Engineer: The target is the PTS system mannose-specific EIIAB component from Bacillota, possibly just one domain of it: MKKILIATHGNLASGAKSTLEFLVGNIVDITCIDAYVDPDENLIDILENYFSKIDADDEVIVFTDIKGGSVNQKIIQYIMKPNIFLITGFNLPILLELAIMDKKITVENLEEMIDICKNQLELIKIDMKRESDDDFLE

The starting nanobody, numbered sequentially along the chain, is: EVQLVESGGGQVETGGSLRLSCQASGSVSKIKFVAWFRQRPGKEREFVATIFTGIDYTTYGSSVKGRFTISRDNAKSTVYLQMNSLKPEDTAVYYCYARLQSSDSWGQGTQVTVSS

In silico complex, binder last:
């Protein structure tokens, strides 16, 4: 079964889950961890509880906010299992793509998708010179 | 619920073009995204393209990127798949798929045949 875990410093994870479900509906099992928001919560215990429920037949994609940050570092130990994949520095496009993906998850198809999606982080510029009129044919 | 009807399939020569249509009816305003899938002879069904109706973002399978374009016309409740530079390996039954919040719908499929 495909499962998504989003884990971030602060409420980015719950915001990302909310936006993703708004755009794609309830297509995939999404869990979010808003790390360090509640000072009484222990992140290590939360992660152990989550991963203890993962079966060998599950495919788990984990998203973290910052490469090398404490949330990312605490999750690295779990990717020793072949059915758990960890992606850091996510954007909305990679969340969308992997939420709707309908084939078996492999390193190859994840790397391909990441290459496509990272190009959506882009400085938008205004071209002050008028383009060709060809684009008005609708 | 949403009903989907595909059209525009047919036979075309290698290098040619076709445009598929998927017309939606029913609770069309509730659709989150529309996708095209295809099933080639003897193969599992595979992803072709998606359009997310809330943000007009589009995605493509690697085998069709750069050749196929998904688009929509909201006035006609229709999603299109423009297929250019067609190859024999694009021969398949093409299915339209719509996702709502908690349900989905499939069209009946339309045959595309690309001859050598």
């Amino acid at each position: 079964m495909k499962k998504i875990l989003i884990a971030t410093h602060g409420n980015l994870a719950s915001g990302a889950k909310s936006t993703l479900e708004f755009l794609v509906g309830n297509i995939v099992d999404i869990t979010c961890i808003d790390a360090y928001v509640d000072p009484d919560e222990n992140l290590i215990d939360i992660l152990e509880n989550y991963f203890s429920k993962i079966d060998a037949d599950d495919e788990v994609i984990v998203f973290t906010d910052i490469k090398g940050g404490s949330v990312n570092q605490k999750i690295i130990q779990y990717i020793m299992k072949p059915n758990i994949f960890l992606i850091t520095g996510f954007n909305l496009p990679i969340l969308l793509e992997l939420a709707i993906m309908d084939k078996k998850i492999t390193v190859e198809n994840l790397e391909e998708m990441i290459d496509i999606c990272k190009n959506q982080l882009e400085l938008i510029k205004i071209d002050m010179k008028r383009e060709s009129d060809d684009d008005f044919l609708e | 619920e949403v009903q989907l009807v595909e059209s525009g399939g047919g036979q075309v020569e290698t290098g040619g073009s076709l445009r598929l249509s998927c017309q939606a009816s029913g609770s069309v305003s509730k659709i989150k995204f529309v996708a095209w899938f295809r099933q080639r002879p003897g193969k599992e069904r595979e992803f072709v393209a998606t359009i997310f109706t809330g943000i007009d973002y589009t995605t493509y399978g690697s085998s069709v990127k750069g050749r196929f374009t998904i688009s929509r016309d909201n006035a006609k409740s229709t999603v299109y798949l423009q297929m250019n530079s067609l190859k024999p390996e694009d021969t398949a039954v093409y299915y339209c798929y719509a996702r709502l919040q908690s349900s989905d719908s499939w069209g009946q499929g339309t045959q595309v045949t690309v001859s050598s």

Analyst: All structures and binding effects here come from calculation, with none measured.

Engineer: What do the nanobody mutations Thr59Trp in CDR2 and Arg99Tyr in CDR3 do together?

Analyst: Predicted affinity falls sharply. Thr59 originally rests against target Glu97, while Arg99 hydrogen-bonds to the backbone of target Asn26 and packs against Ile27. The mutant has no reliable pose, so neither new ring can be singled out.

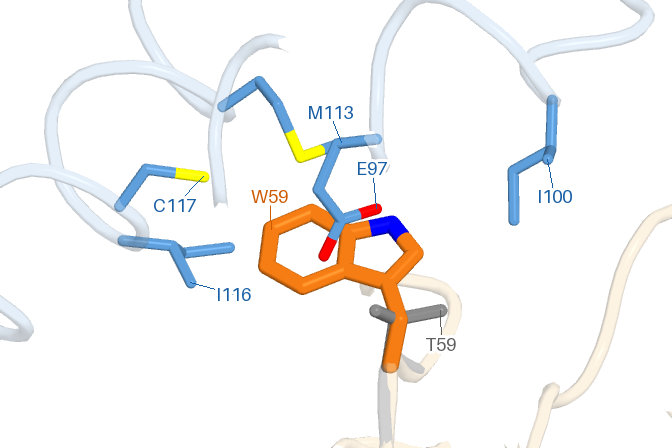
Thr59Trp overlaid on the earlier pose near target Glu97 and Ile100, with the old side chain gray, the new one orange and target residues blue. These views use one predicted model apiece and draw its polar contacts as dashes; the description keeps to bonds found in a majority of the models.

Engineer: What about Phe33Trp in CDR1 with Ser102Asn in CDR3?

Analyst: The pair is expected to enhance affinity, making it the best design so far. Trp33 keeps the phenylalanine's packing on target Val24 and Ile100, loses Ile27, and adds a hydrogen bond to the Val24 backbone, plausibly through its ring NH. Asn102 hydrogen-bonds to target Asn26, which serine only grazed. Binder Gln101 also gains packing on Asn26 and a hydrogen bond to the target's Glu21 backbone. Either mutation could be responsible.

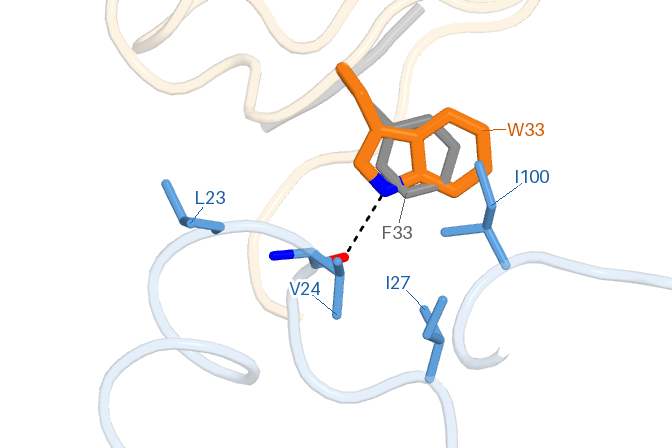
Phe33Trp with target Val24, Ile27 and Ile100.

Engineer: And Phe52Ile and Tyr57Phe in CDR2, plus Leu100Val in CDR3?

Analyst: They are strongly disfavored by the calculation. Phe52 covers the target's hydrophobic Val24, Leu96 and Ile100. Tyr57 lies against target Pro93, Leu96, Glu97 and Gln120 and hydrogen-bonds to Glu97, while binder Leu100 only brushes target Gly25. No dependable pose emerges, though losing the ring at 52 or the hydroxyl at 57 could matter.

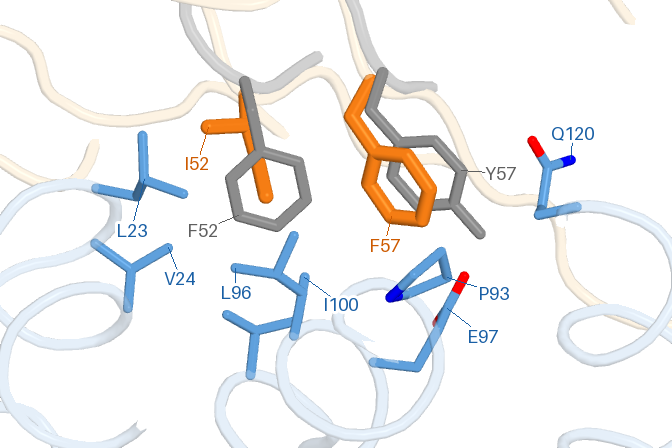
Tyr57Phe and Phe52Ile with target Val24, Leu96, Glu97 and Ile100.

Engineer: How does Gly54Ala in CDR2 fare?

Analyst: The predicted effect is positive, and it joins the best design so far. Glycine makes no steady target contact, whereas alanine lightly touches target Phe22 and Leu23. Its methyl may add a little hydrophobic contact or steady the loop.

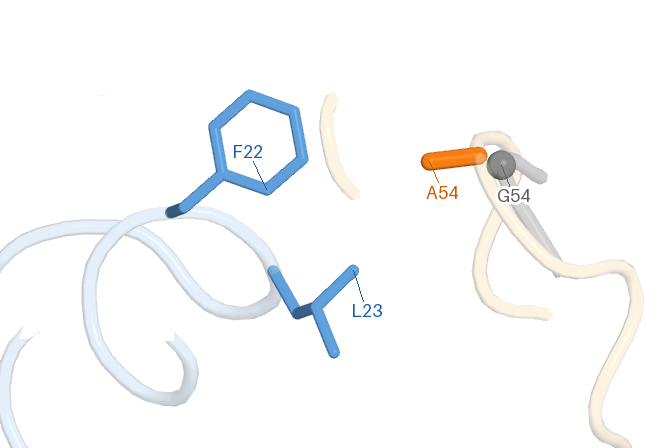
Gly54Ala with target Phe22 and Leu23.

Engineer: What happens with Leu100Met?

Analyst: Predicted affinity is essentially unchanged, and leucine stays. Both side chains merely skim target Gly25, so this binder position seems to contribute little directly.

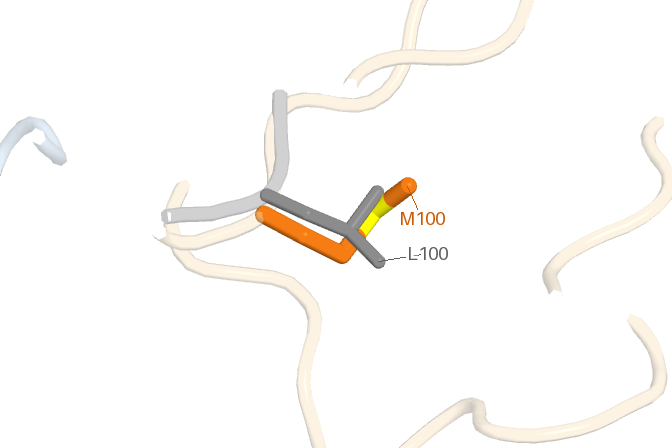
Leu100Met, with no target residue close enough to draw.

Engineer: And Arg99Ser?

Analyst: It is predicted to be very damaging. Arginine packs against target Ile27, but serine scarcely reaches Ile27 or Val24, and binder Tyr57 loses its packing on target Gln120. Serine is probably too short for this spot.

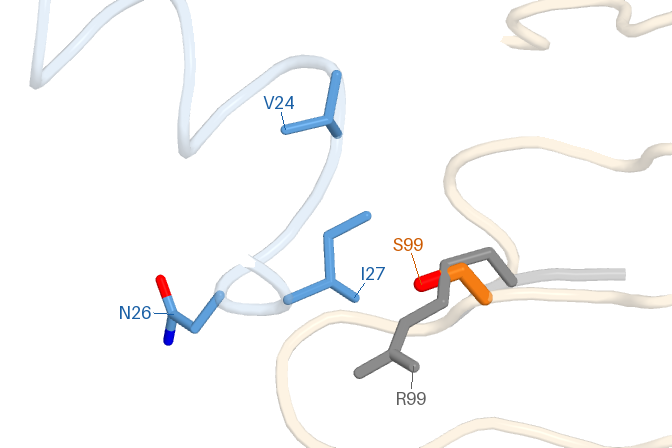
Arg99Ser with target Val24, Asn26 and Ile27.

Engineer: What about Thr53Ile and Asp56Gly in CDR2, together with Arg99Gln?

Analyst: Predicted affinity rises, and all three enter the best design so far. Gln99 packs on target Ile27 as arginine did, suggesting that a positive charge is unnecessary there. Binder positions 53 and 56 have no steady target contact before or after. The contacts don't explain the gain or reveal which mutation supplies it.

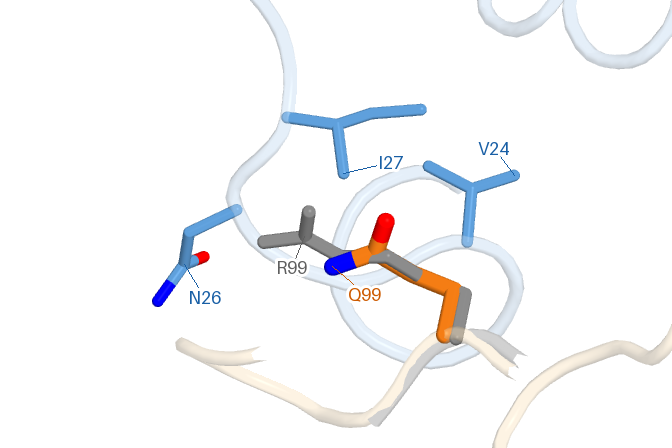
Arg99Gln with target Val24, Asn26 and Ile27.

Engineer: How about Lys32Ile in CDR1, with Phe52Trp and Thr59Ser?

Analyst: The predicted effect is strongly negative. Lys32 hydrogen-bonds to the backbone of target Phe22 and packs on Val24, and isoleucine's side chain cannot donate such a bond. Tryptophan might crowd the patch under Phe52, and serine offers target Glu97 less surface than threonine. Without a trustworthy pose, these remain guesses.

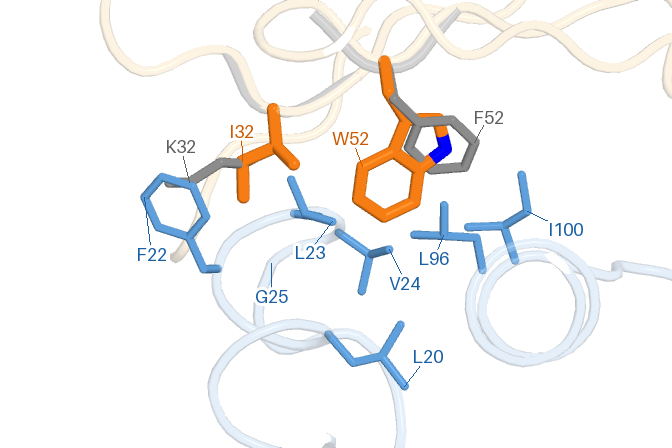
Phe52Trp and Lys32Ile overlaid on the earlier pose near target Phe22, Val24, Leu96 and Ile100.

Engineer: What does Tyr57Arg do alone?

Analyst: It is expected to reduce affinity greatly. Tyrosine packs against target Pro93, Leu96 and Gln120 while hydrogen-bonding to Glu97. Arginine could in principle pair with that glutamate, yet no convincing pose results, suggesting that charge cannot replace the ring's packing.

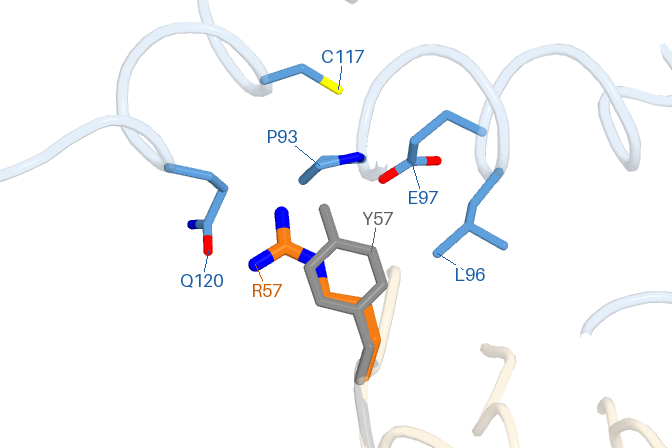
Tyr57Arg overlaid on the earlier pose near target Pro93, Leu96, Glu97 and Gln120.

Engineer: And Ala54Thr with Tyr57Lys?

Analyst: Predicted affinity drops steeply, and the pose is uncertain. Ala54 only grazes target Leu23, whereas Tyr57 has the broad contacts just described. Losing the ring is the likelier cause, given the arginine result, but threonine's share is unknown.

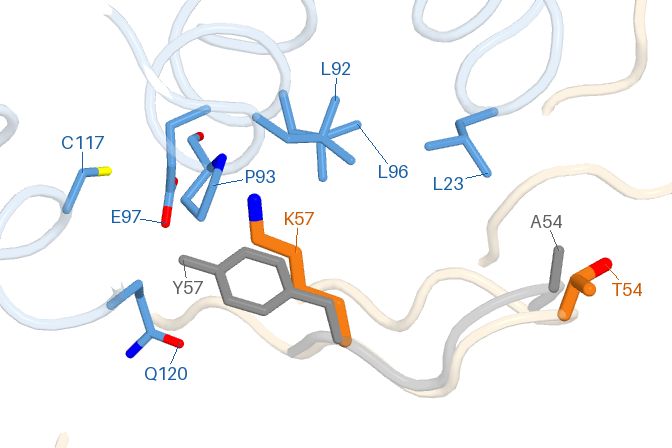
Tyr57Lys and Ala54Thr overlaid on the earlier pose near target Leu23, Leu96 and Glu97.

Engineer: What about Tyr57Asp?

Analyst: The calculation heavily disfavors it and cannot settle on a pose. Aspartate is probably too short to cover target Pro93 and Leu96, and it would put a negative charge near Glu97, tyrosine's hydrogen-bond partner.

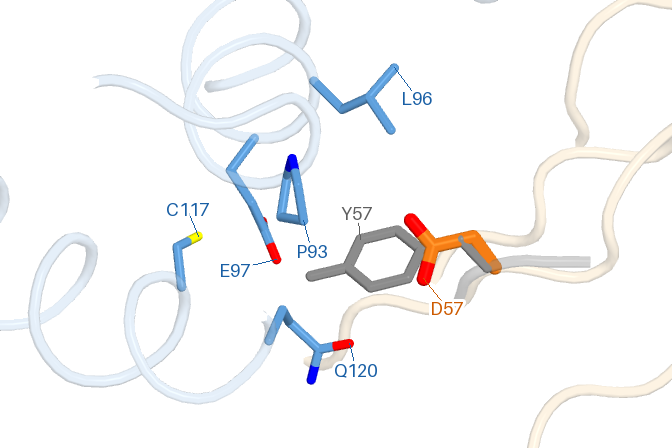
Tyr57Asp overlaid on the earlier pose near target Pro93, Leu96 and Glu97.

Engineer: How do Phe52Val, Ala54Asp and Asn102Ser fare together?

Analyst: They are expected to reduce affinity substantially. Val52 packs on target Leu23, giving up the phenylalanine's hold on Val24, Leu96 and Ile100. Asp54 brings a charge to the edge of hydrophobic Phe22 and Leu23, and Ser102 loses the hydrogen bond to target Asn26. Binder Tyr57 trades packing on Gln120 for Glu97, and binder Thr59 gains a hydrogen bond to Glu97, apparently without making up the loss.

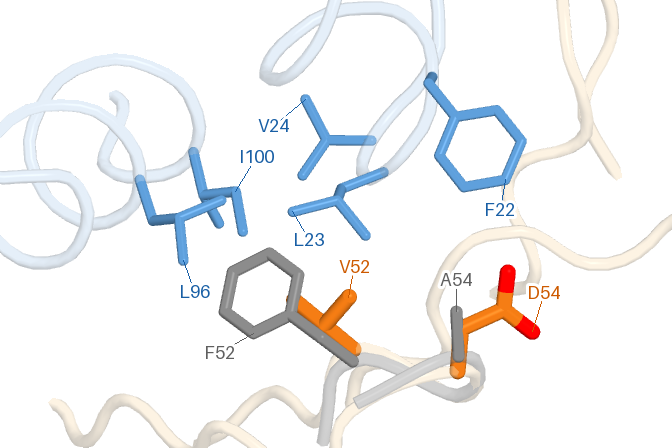
Phe52Val and Ala54Asp with target Phe22, Leu23, Val24, Leu96 and Ile100.

Engineer: And Thr50Val in CDR2, with Phe52Thr and Gln99Asn?

Analyst: The predicted effect is negative and large, with no credible pose. Thr50 normally sits against target Ile100, Phe52 covers the hydrophobic patch, and Gln99 reaches target Ile27. Shortening the last two could remove packing, but the effects can't be separated.

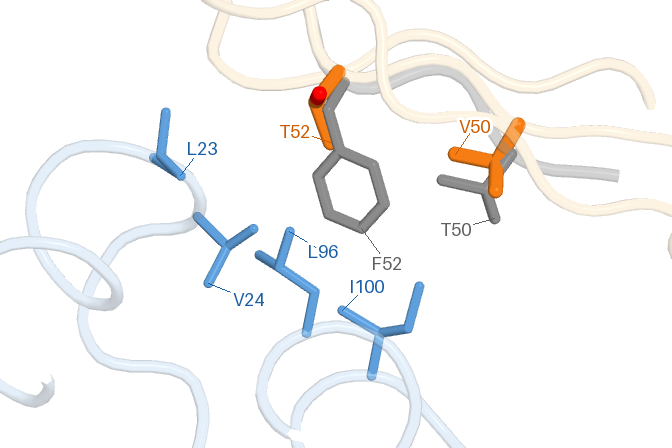
Phe52Thr and Thr50Val with target Val24, Leu96 and Ile100.

Engineer: What does Gln99Val do?

Analyst: Predicted affinity falls. Valine makes only glancing contact with target Val24 and Ile27, where glutamine packs on Ile27. Binder Tyr57 also gains packing on target Glu97 but loses Leu96 and Gln120. As with serine, reach seems to be lacking, and being hydrophobic is not enough.

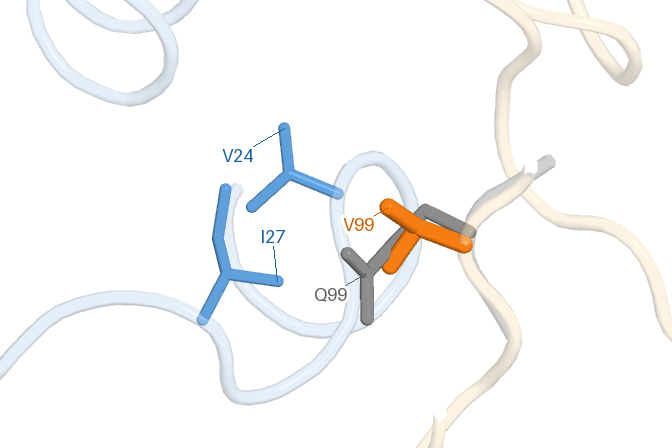
Gln99Val with target Val24 and Ile27.

Engineer: And Tyr57His?

Analyst: It is disfavored by the calculation, though less severely than arginine or aspartate. Histidine just brushes target Leu96, Glu97 and Gln120, losing the Pro93 contact and the Glu97 hydrogen bond. Its smaller ring seems only a partial substitute.

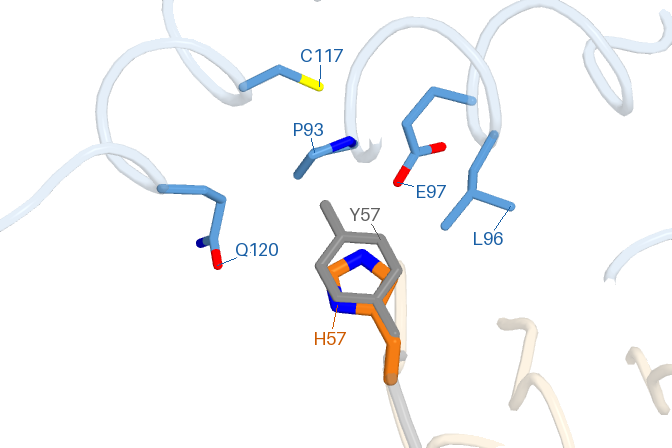
Tyr57His with target Pro93, Leu96, Glu97 and Gln120.

Engineer: What about Trp33Val with Gln101Leu in CDR3?

Analyst: Together they are predicted to be highly damaging. In the best design so far, Trp33 packs on target Val24, Ile27 and Ile100 and hydrogen-bonds to the Val24 backbone. Gln101 hydrogen-bonds to target Asn26 and the Glu21 backbone. Neither replacement has a hydrogen-bonding side chain, but with no reliable pose their separate costs are unclear.

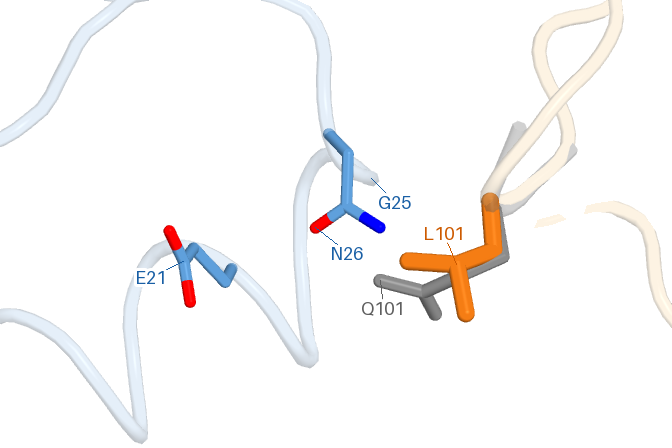
Gln101Leu overlaid on the earlier pose near target Glu21, Gly25 and Asn26.

Engineer: Which design comes out best overall?

Analyst: The one carrying Phe33Trp, Thr53Ile, Gly54Ala, Asp56Gly, Arg99Gln and Ser102Asn. Its predicted affinity is far above the start's, and its interface is modelled with confidence: EVQLVESGGGQVETGGSLRLSCQASGSVSKIKWVAWFRQRPGKEREFVATIFIAIGYTTYGSSVKGRFTISRDNAKSTVYLQMNSLKPEDTAVYYCYAQLQNSDSWGQGTQVTVSS

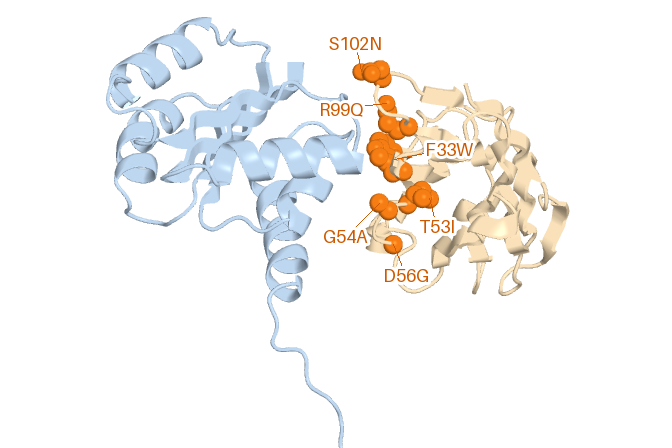
The whole final complex, with the target pale blue, the binder pale orange and side chains that differ from the start as orange spheres.

Engineer: What does this target want from a binder?

Analyst: The predictions favor aromatic cover for the target's Val24, Ile27, Leu96 and Ile100, supplied by binder Trp33 and Phe52 and flanked by Thr50 and Ile55. Single mutations give the clearest evidence: tyrosine at binder position 57, combining broad packing with a hydrogen bond to target Glu97; a long side chain at 99, such as glutamine or arginine, reaching target Ile27; and alanine over glycine at 54.

They also favor polar partners along the target's Glu21 to Asn26 stretch, where binder Lys32, Trp33 and Gln101 bond to the backbone and Gln101 and Asn102 engage Asn26. These positions, like 52, change only in combinations, so their individual importance is less certain. Binder position 100 tolerates methionine. The calculations argue against charged residues or histidine at 57, short side chains at 99, and combinations that replace Phe52 or strip away those hydrogen bonds.